# Variants of a minibinder against a bacterial TfoX N-terminal domain-containing protein

Target sequence: MTVTATYRAFVLEHLTRALPDIRARDMFGGVGIYCGTTFFALIGNDVLYFKVDERTRHHYEAKGMGPFRPFGEGGEVMQYYEVPAEVIEEQDALRLWADDAVAVGRRAKQRKVKRAS

Starting binder: HLTPEEKKLEKLQIRMLVEAFKEVKELLKKEPGKAGDVLREHVKELKKVNATLSMLIKLLFAVIIAMAKEGFGEGEVEAGMEVIKNIIAE

Predicted starting complex, target first:
Amino acid sequence: MTVTATYRAFVLEHLTRALPDIRARDMFGGVGIYCGTTFFALIGNDVLYFKVDERTRHHYEAKGMGPFRPFGEGGEVMQYYEVPAEVIEEQDALRLWADDAVAVGRRAKQRKVKRAS
Amino acid sequence: HLTPEEKKLEKLQIRMLVEAFKEVKELLKKEPGKAGDVLREHVKELKKVNATLSMLIKLLFAVIIAMAKEGFGEGEVEAGMEVIKNIIAE
């Protein structure tokens, strides 16, 4: 699994224009992406994926986008869905879709904090 | 194009990757201090069945994503990646 420097730079340029506090972390040939302390996105094999849950998944499916499968077909499915290229390239759409993904990550953190207290 | 024997081996390797990931993911939720040693043992077993470096990297990326999802801080994620680099090198 690899991520090209060109694609990484393209994605991060667009995300930093759309949202504040975007940070990237290289992770074994992939890239993890945070907004503040909230992990919400990843890049694998030059494909950008955003975190989804039961409330947001349908928007991806309506565009024919599928989930990240780290082990290929027949393997594990993770709840990160491919971001359509037309969304990445349009700043207002990218902001809306990224805001939804960040909200998914924040809701998951809130559930875990409640259980731990 | 894979032969029938190669397809059988690949299916075993994928099952072992999925099993390793599921167990480590659960440990990250409940007993994160044990996750590293358990991952190390799974990597040893995967190497015995000739899992490639590419397959191992996919597992380890998935584990790091699971750490980030569980709300581990960036420092903890970085430390986890260093442990995992050592596991691969063994």
């Amino acid at each position: 699994m690899t991520v090209t420097a060109t694609y990484r730079a393209f994605v991060l340029e667009h995300l930093t224009r759309a949202l504040p506090d975007i940070r990237a972390r290289d992770m074994f040939g992939g890239v993890g992406i945070y907004c503040g302390t909230t992990f919400f996105a990843l890049i694998g094999n030059d494909v950008l994926y955003f975190k989804v849950d039961e409330r947001t998944r349908h928007h991806y499916e309506a565009k024919g986008m599928g989930p990240f499968r780290p082990f290929g077909e027949g393997g594990e499915v993770m709840q990160y869905y491919e971001v359509p290229a037309e969304v990445i390239e349009e700043q207002d759409a990218l902001r809306l879709w990224a805001d939804d993904a960040v909200a998914v990550g924040r809701r998951a953190k809130q559930r875990k904090v409640k259980r731990a207290s | 194009h894979l032969t029938p024997e190669e397809k059988k081996l690949e299916k075993l390797q994928i099952r072992m990757l999925v099993e390793a990931f599921k167990e480590v993911k659960e440990l990250l939720k409940k007993e994160p201090g044990k996750a590293g040693d358990v991952l190390r043992e799974h990597v040893k077993e995967l190497k015995k069945v000739n899992a490639t470096l590419s397959m191992l990297i996919k597992l380890l990326f998935a584990v790091i994503i699971a750490m980030a999802k569980e709300g581990f801080g960036e420092g903890e994620v970085e430390a986890g990646m260093e442990v995992i680099k050592n596991i691969i090198a063994e």

All structures, and all effects on binding, are computed rather than measured.

## Ile65 to Ser

If the binder takes on Ile65 to Ser, its engagement with the target is predicted to be severely impaired. In helix 3, Ile65 nestles among target Phe39, Leu42, Met78 and Tyr80. The mutant has no reliable bound model, but a small, polar serine probably leaves this hydrophobic pocket unfilled.

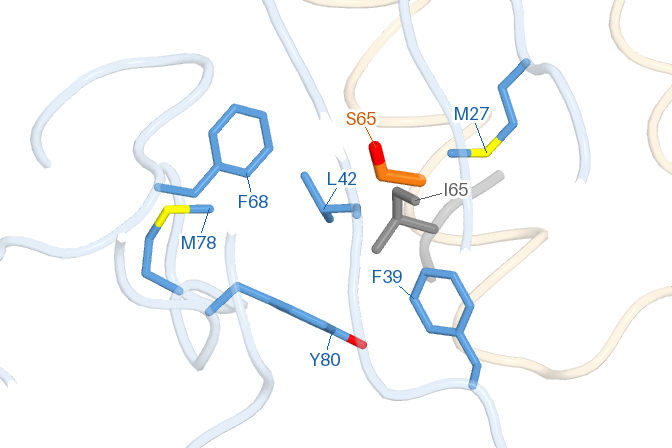
Ile65 (gray) to Ser (orange), with target residues including Phe39, Leu42, Met78 and Tyr80 in blue. In every panel, a dashed line is a polar contact in that particular model; the text counts only contacts that most of the models share.

## Lys85 to Trp

With Lys85 to Trp, the binder ranks far below the parent in predicted binding. Lys85, in helix 4, lies against target Phe28. The mutant cannot be placed with confidence; a rigid indole may not fit where the flexible lysine does.

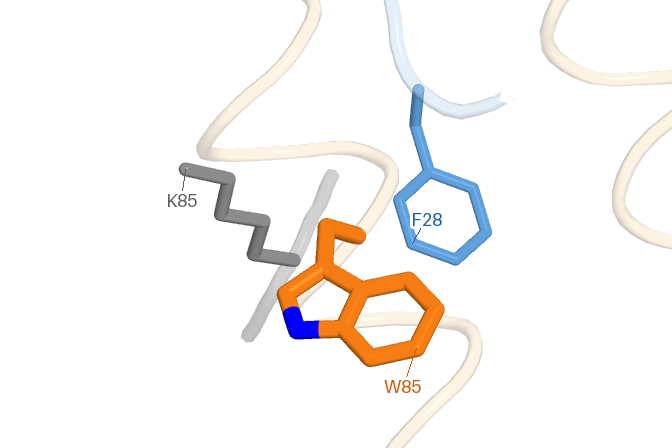
Lys85 to Trp, with target Phe28.

## Ile57 to Trp

Introduced into helix 3, Ile57 to Trp is a major setback for modelled binding. Ile57 also touches target Phe28, and the mutant's placement is again uncertain. Space around that ring may be too limited for tryptophan.

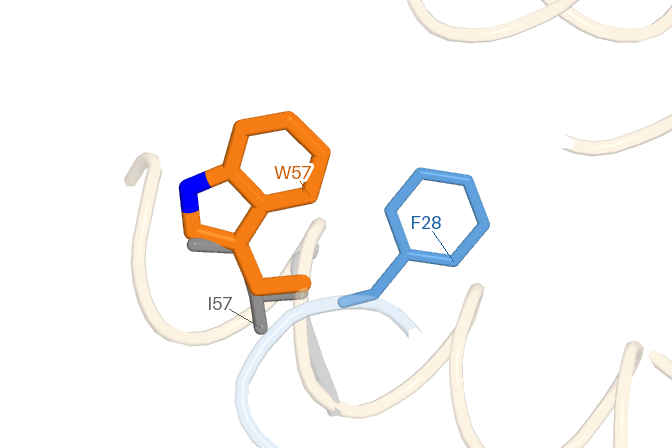
Ile57 to Trp, with target Phe28.

## Leu59 to Ile and Glu70 to Asp

The mutant combining Leu59 to Ile and Glu70 to Asp is expected to bind about as well as the parent, which is retained. Both swaps lie in helix 3. Isoleucine preserves the contact with target Phe71, while the shorter aspartate trades a salt bridge with target Lys112 for a backbone hydrogen bond, suggesting that the bridge is dispensable.

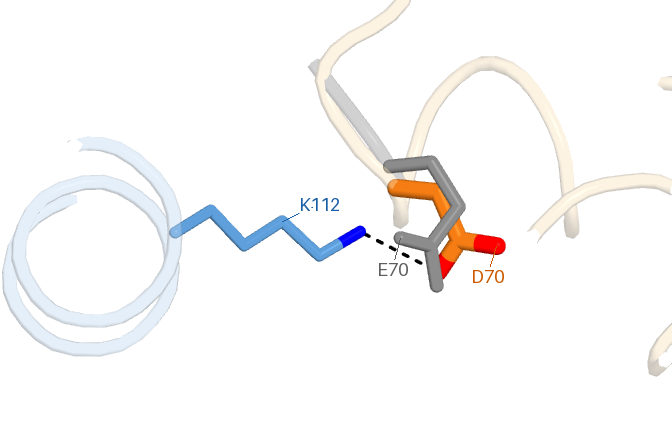
Glu70 to Asp, with target Lys112.

## Lys69 to Asp

In the presence of Lys69 to Asp, computed binding appears greatly enhanced. Lys69, in helix 3, makes a backbone hydrogen bond with target Lys112. Aspartate instead forms a salt bridge with target Lys51 and both rests against and hydrogen-bonds to target Tyr80. Removing a positive charge near these lysines may also help. This mutant becomes the parent.

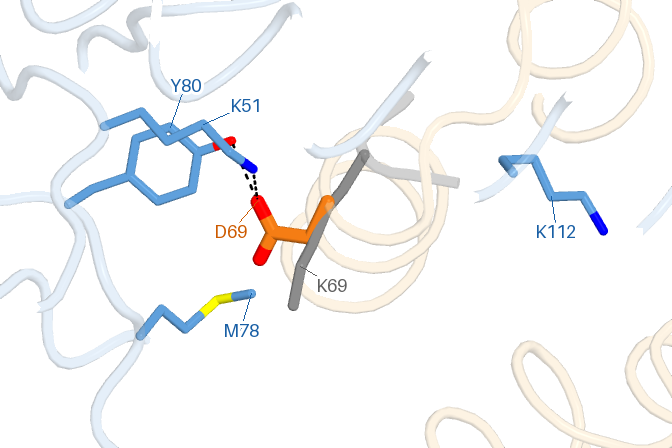
Lys69 to Asp, with target Lys51, Met78, Tyr80 and Lys112.

## Phe72 to Thr and Ile88 to Val

If the binder takes on Phe72 to Thr and Ile88 to Val, its predicted engagement is preserved. The loop residue Phe72 leans on target Lys112, and Ile88 in helix 4 grazes target Phe28. Neither replacement keeps a steady contact, and binder Ile65 loses target Phe39, so these contacts seem to contribute little. The parent stays.

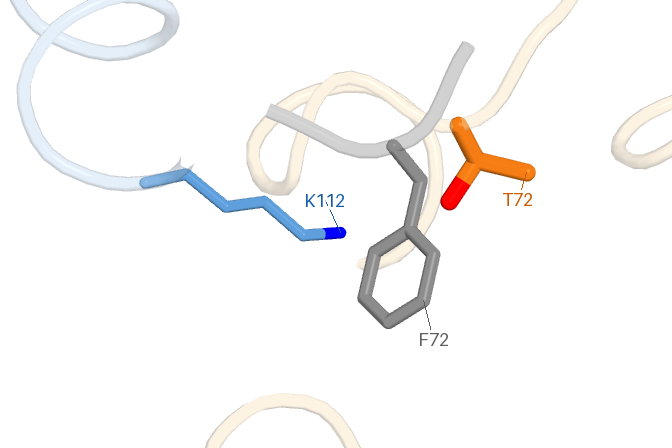
Phe72 to Thr, with target Lys112.

## Lys58 to Leu and Ile65 to Asp

With Lys58 to Leu and Ile65 to Asp, predicted binding falls far below the parent's. Lys58, in helix 3, normally lies along target Phe71, but the mutant yields no dependable complex. Placing a charge in the hydrophobic pocket of Ile65 is the likelier cause, although the swaps are not separated.

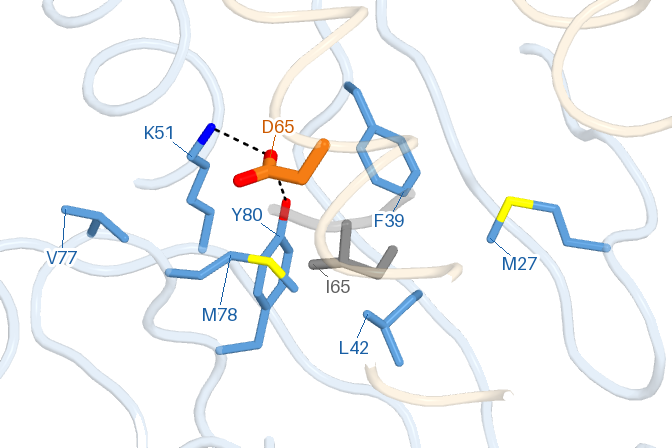
Ile65 to Asp, with target residues including Phe39, Leu42, Met78 and Tyr80.

## Leu17 to Phe and Phe61 to Leu

Introduced together, Leu17 to Phe and Phe61 to Leu are a large setback for predicted binding. Position 17, in helix 1, still touches target Phe71. Phe61, in helix 3, contacts target Met1, Met27, Gly30, Leu42 and Phe68, whereas leucine reaches only the methionines, probably underfilling the pocket. Elsewhere, binder Ile65 gains target Phe68 and binder Lys58 loses target Phe71.

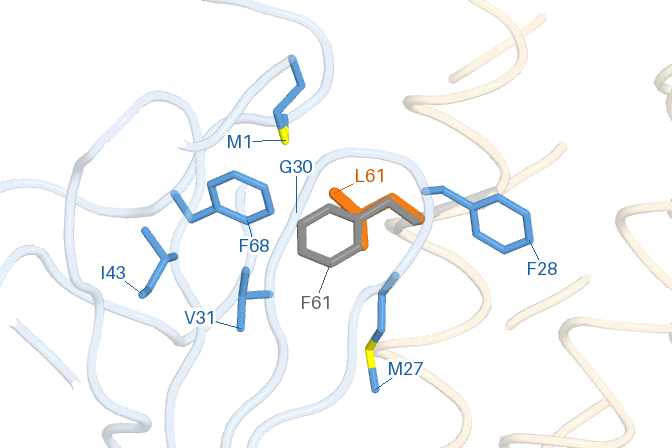
Phe61 to Leu, with target residues including Met1, Met27, Gly30 and Phe68.

## Lys58 to Asn and Asp69 to Ser

The mutant carrying Lys58 to Asn and Asp69 to Ser is expected to bind more tightly than the parent, and replaces it. Position 58 gives up target Phe71 for hydrogen bonds to the backbone of target Met1 and Pro70; binder Ala62 also loses that ring. Ser69 keeps the hydrogen bond to target Tyr80 and exchanges the salt bridge with target Lys51 for a backbone hydrogen bond. Neither swap can be credited alone, but position 69 apparently need not be charged.

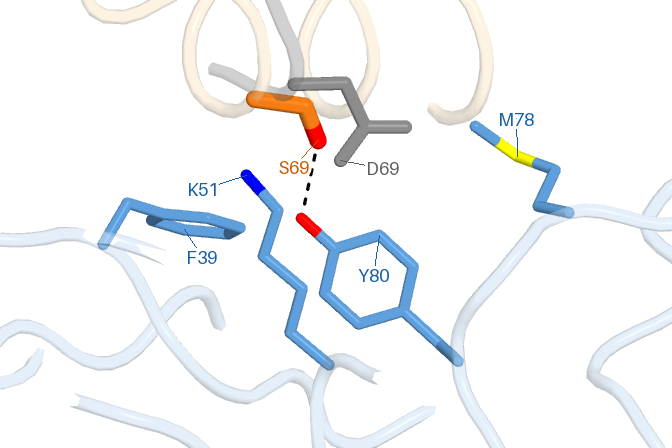
Asp69 to Ser, with target Phe39, Lys51, Met78 and Tyr80.

## Ile64 to Thr

In the presence of Ile64 to Thr, modelled binding appears unaffected, and the parent stays. This helix 3 position loses target Phe28 but retains target Met27, for which threonine's methyl group may suffice.

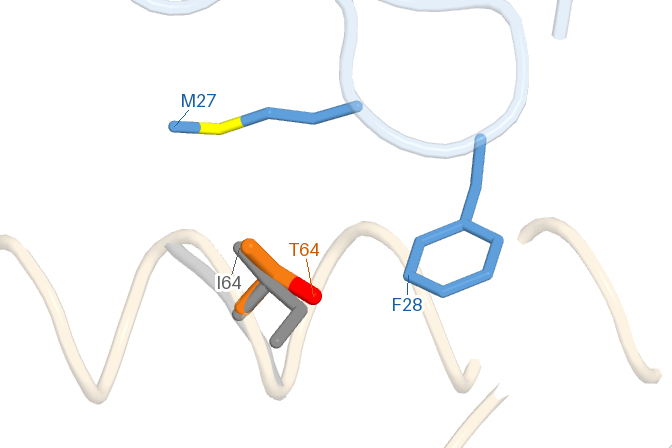
Ile64 to Thr, with target Met27 and Phe28.

## Glu78 to Gln

If the binder takes on Glu78 to Gln, its engagement is predicted to hold steady. The neutral amide removes a salt bridge from helix 4 to target Arg25 and finds no lasting partner. Competition from water may make that bridge worth little. The swap is not kept.

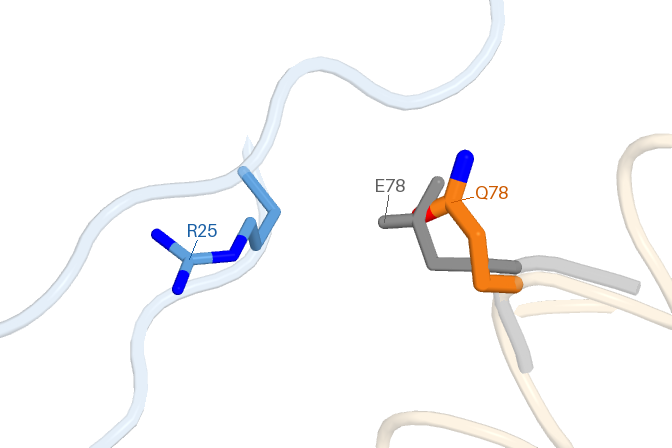
Glu78 to Gln, with target Arg25.

## Phe61 to Tyr and Val77 to Leu

With Phe61 to Tyr and Val77 to Leu, the binder ranks below the parent in computed binding. Tyrosine adds hydrogen bonds to the backbone of target Val31 and Ile43 but loses target Leu42. The new bonds may not repay the cost of burying a hydroxyl. In helix 4, Val77 brushes target Met27 and Tyr34, and leucine only the latter.

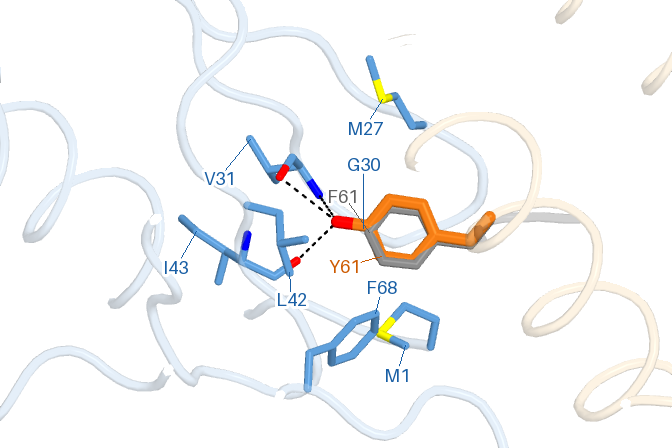
Phe61 to Tyr, with target residues including Val31, Leu42 and Ile43.

## Ile57 to Lys

Introduced into this binder, Ile57 to Lys is neutral for predicted binding and is not carried forward. Lysine maintains the contact with target Phe28, presumably through a slim hydrocarbon stem that adapts where tryptophan cannot.

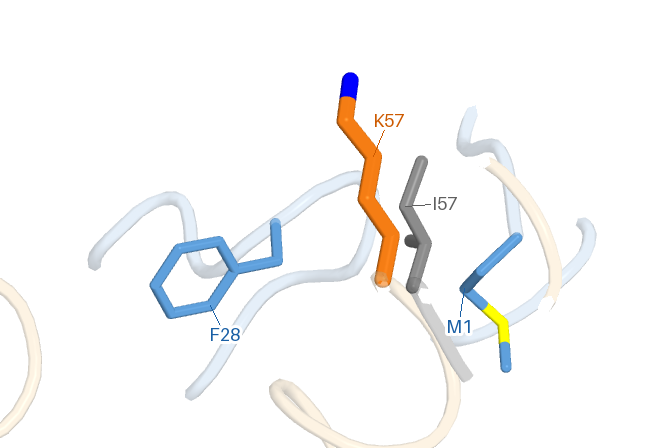
Ile57 to Lys, with target Met1 and Phe28.

## Lys85 to Leu

The Lys85 to Leu mutant is expected to bind about as well as the parent, which stays. Leucine also meets target Phe28, and binder Ser69 now rests against target Tyr80. Given the tryptophan result, size seems to matter more than charge at position 85.

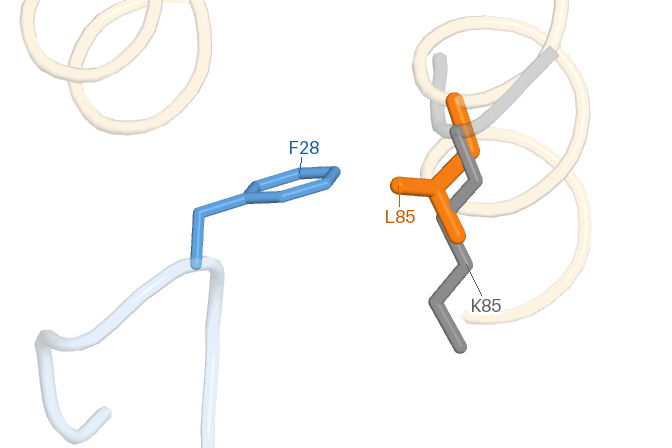
Lys85 to Leu, with target Phe28.

## Val18 to Leu and Phe61 to Tyr

In the presence of Val18 to Leu and Phe61 to Tyr, modelled binding appears diminished. In helix 1, position 18 keeps target Phe71 and Gly75 and adds target Glu76, against which binder Lys22 no longer packs. Tyr61 again trades target Leu42 for hydrogen bonds to the target backbone. Its presence in two poorer mutants implicates tyrosine, though it is never tested alone.

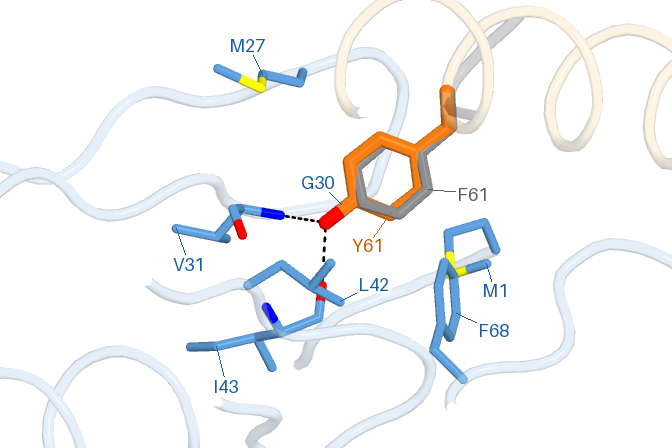
Phe61 to Tyr, with target residues including Met27, Val31, Leu42 and Ile43.

## Leu60 to Ala

If the binder takes on Leu60 to Ala, its engagement is predicted to be enhanced, and the swap is kept. In helix 3, Leu60 only skims target Phe28, whereas alanine sits against it, perhaps because a smaller side chain lets the ring settle closer. The gain comes despite losing the hydrogen bond from binder Asn58 to target Pro70 and the salt bridge from binder Glu78 to target Arg25.

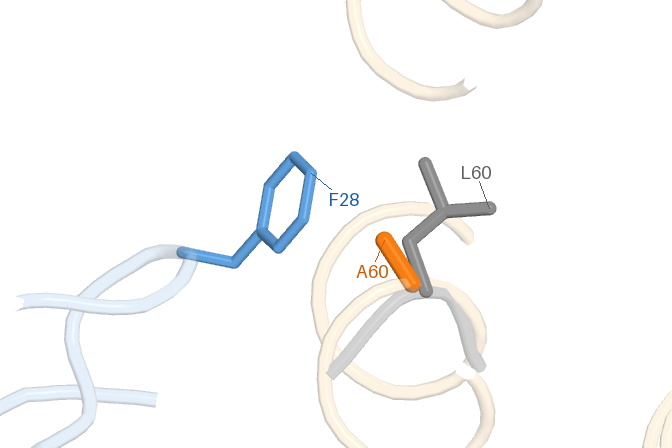
Leu60 to Ala, with target Phe28.

## What the target wants from a binder

The best design differs from the start by Lys58 to Asn, Leu60 to Ala and Lys69 to Ser. Its predicted binding is far better, and its interface is confidently modelled.

Final binder: HLTPEEKKLEKLQIRMLVEAFKEVKELLKKEPGKAGDVLREHVKELKKVNATLSMLINLAFAVIIAMASEGFGEGEVEAGMEVIKNIIAE

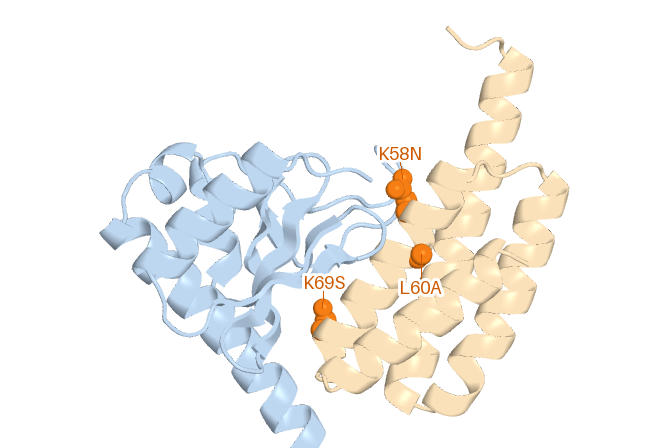
The final complex, with the target pale blue, the binder pale orange and side chains that differ from the start as orange spheres.

The predictions favor an interface anchored by helix 3, with phenylalanine at binder position 61 and isoleucine at 65 filling the hydrophobic surface around target Leu42. They also favor a short polar residue, serine or aspartate, at 69 beside target Lys51 and Tyr80. Asparagine at 58, which reaches the target backbone, does well together with Ser69.

Around target Phe28, the models prefer alanine at binder position 60 and accept isoleucine or lysine at 57 and lysine or leucine at 85. Helix 1 covers target Phe71 with hydrophobic side chains, though their contribution is not isolated. The salt bridges from binder Glu70 and Glu78 appear optional.

The predictions argue against tryptophan at 57 or 85, lysine at 69 and small polar or acidic residues at 65. On the evidence of paired swaps, they also disfavor leucine or tyrosine at 61.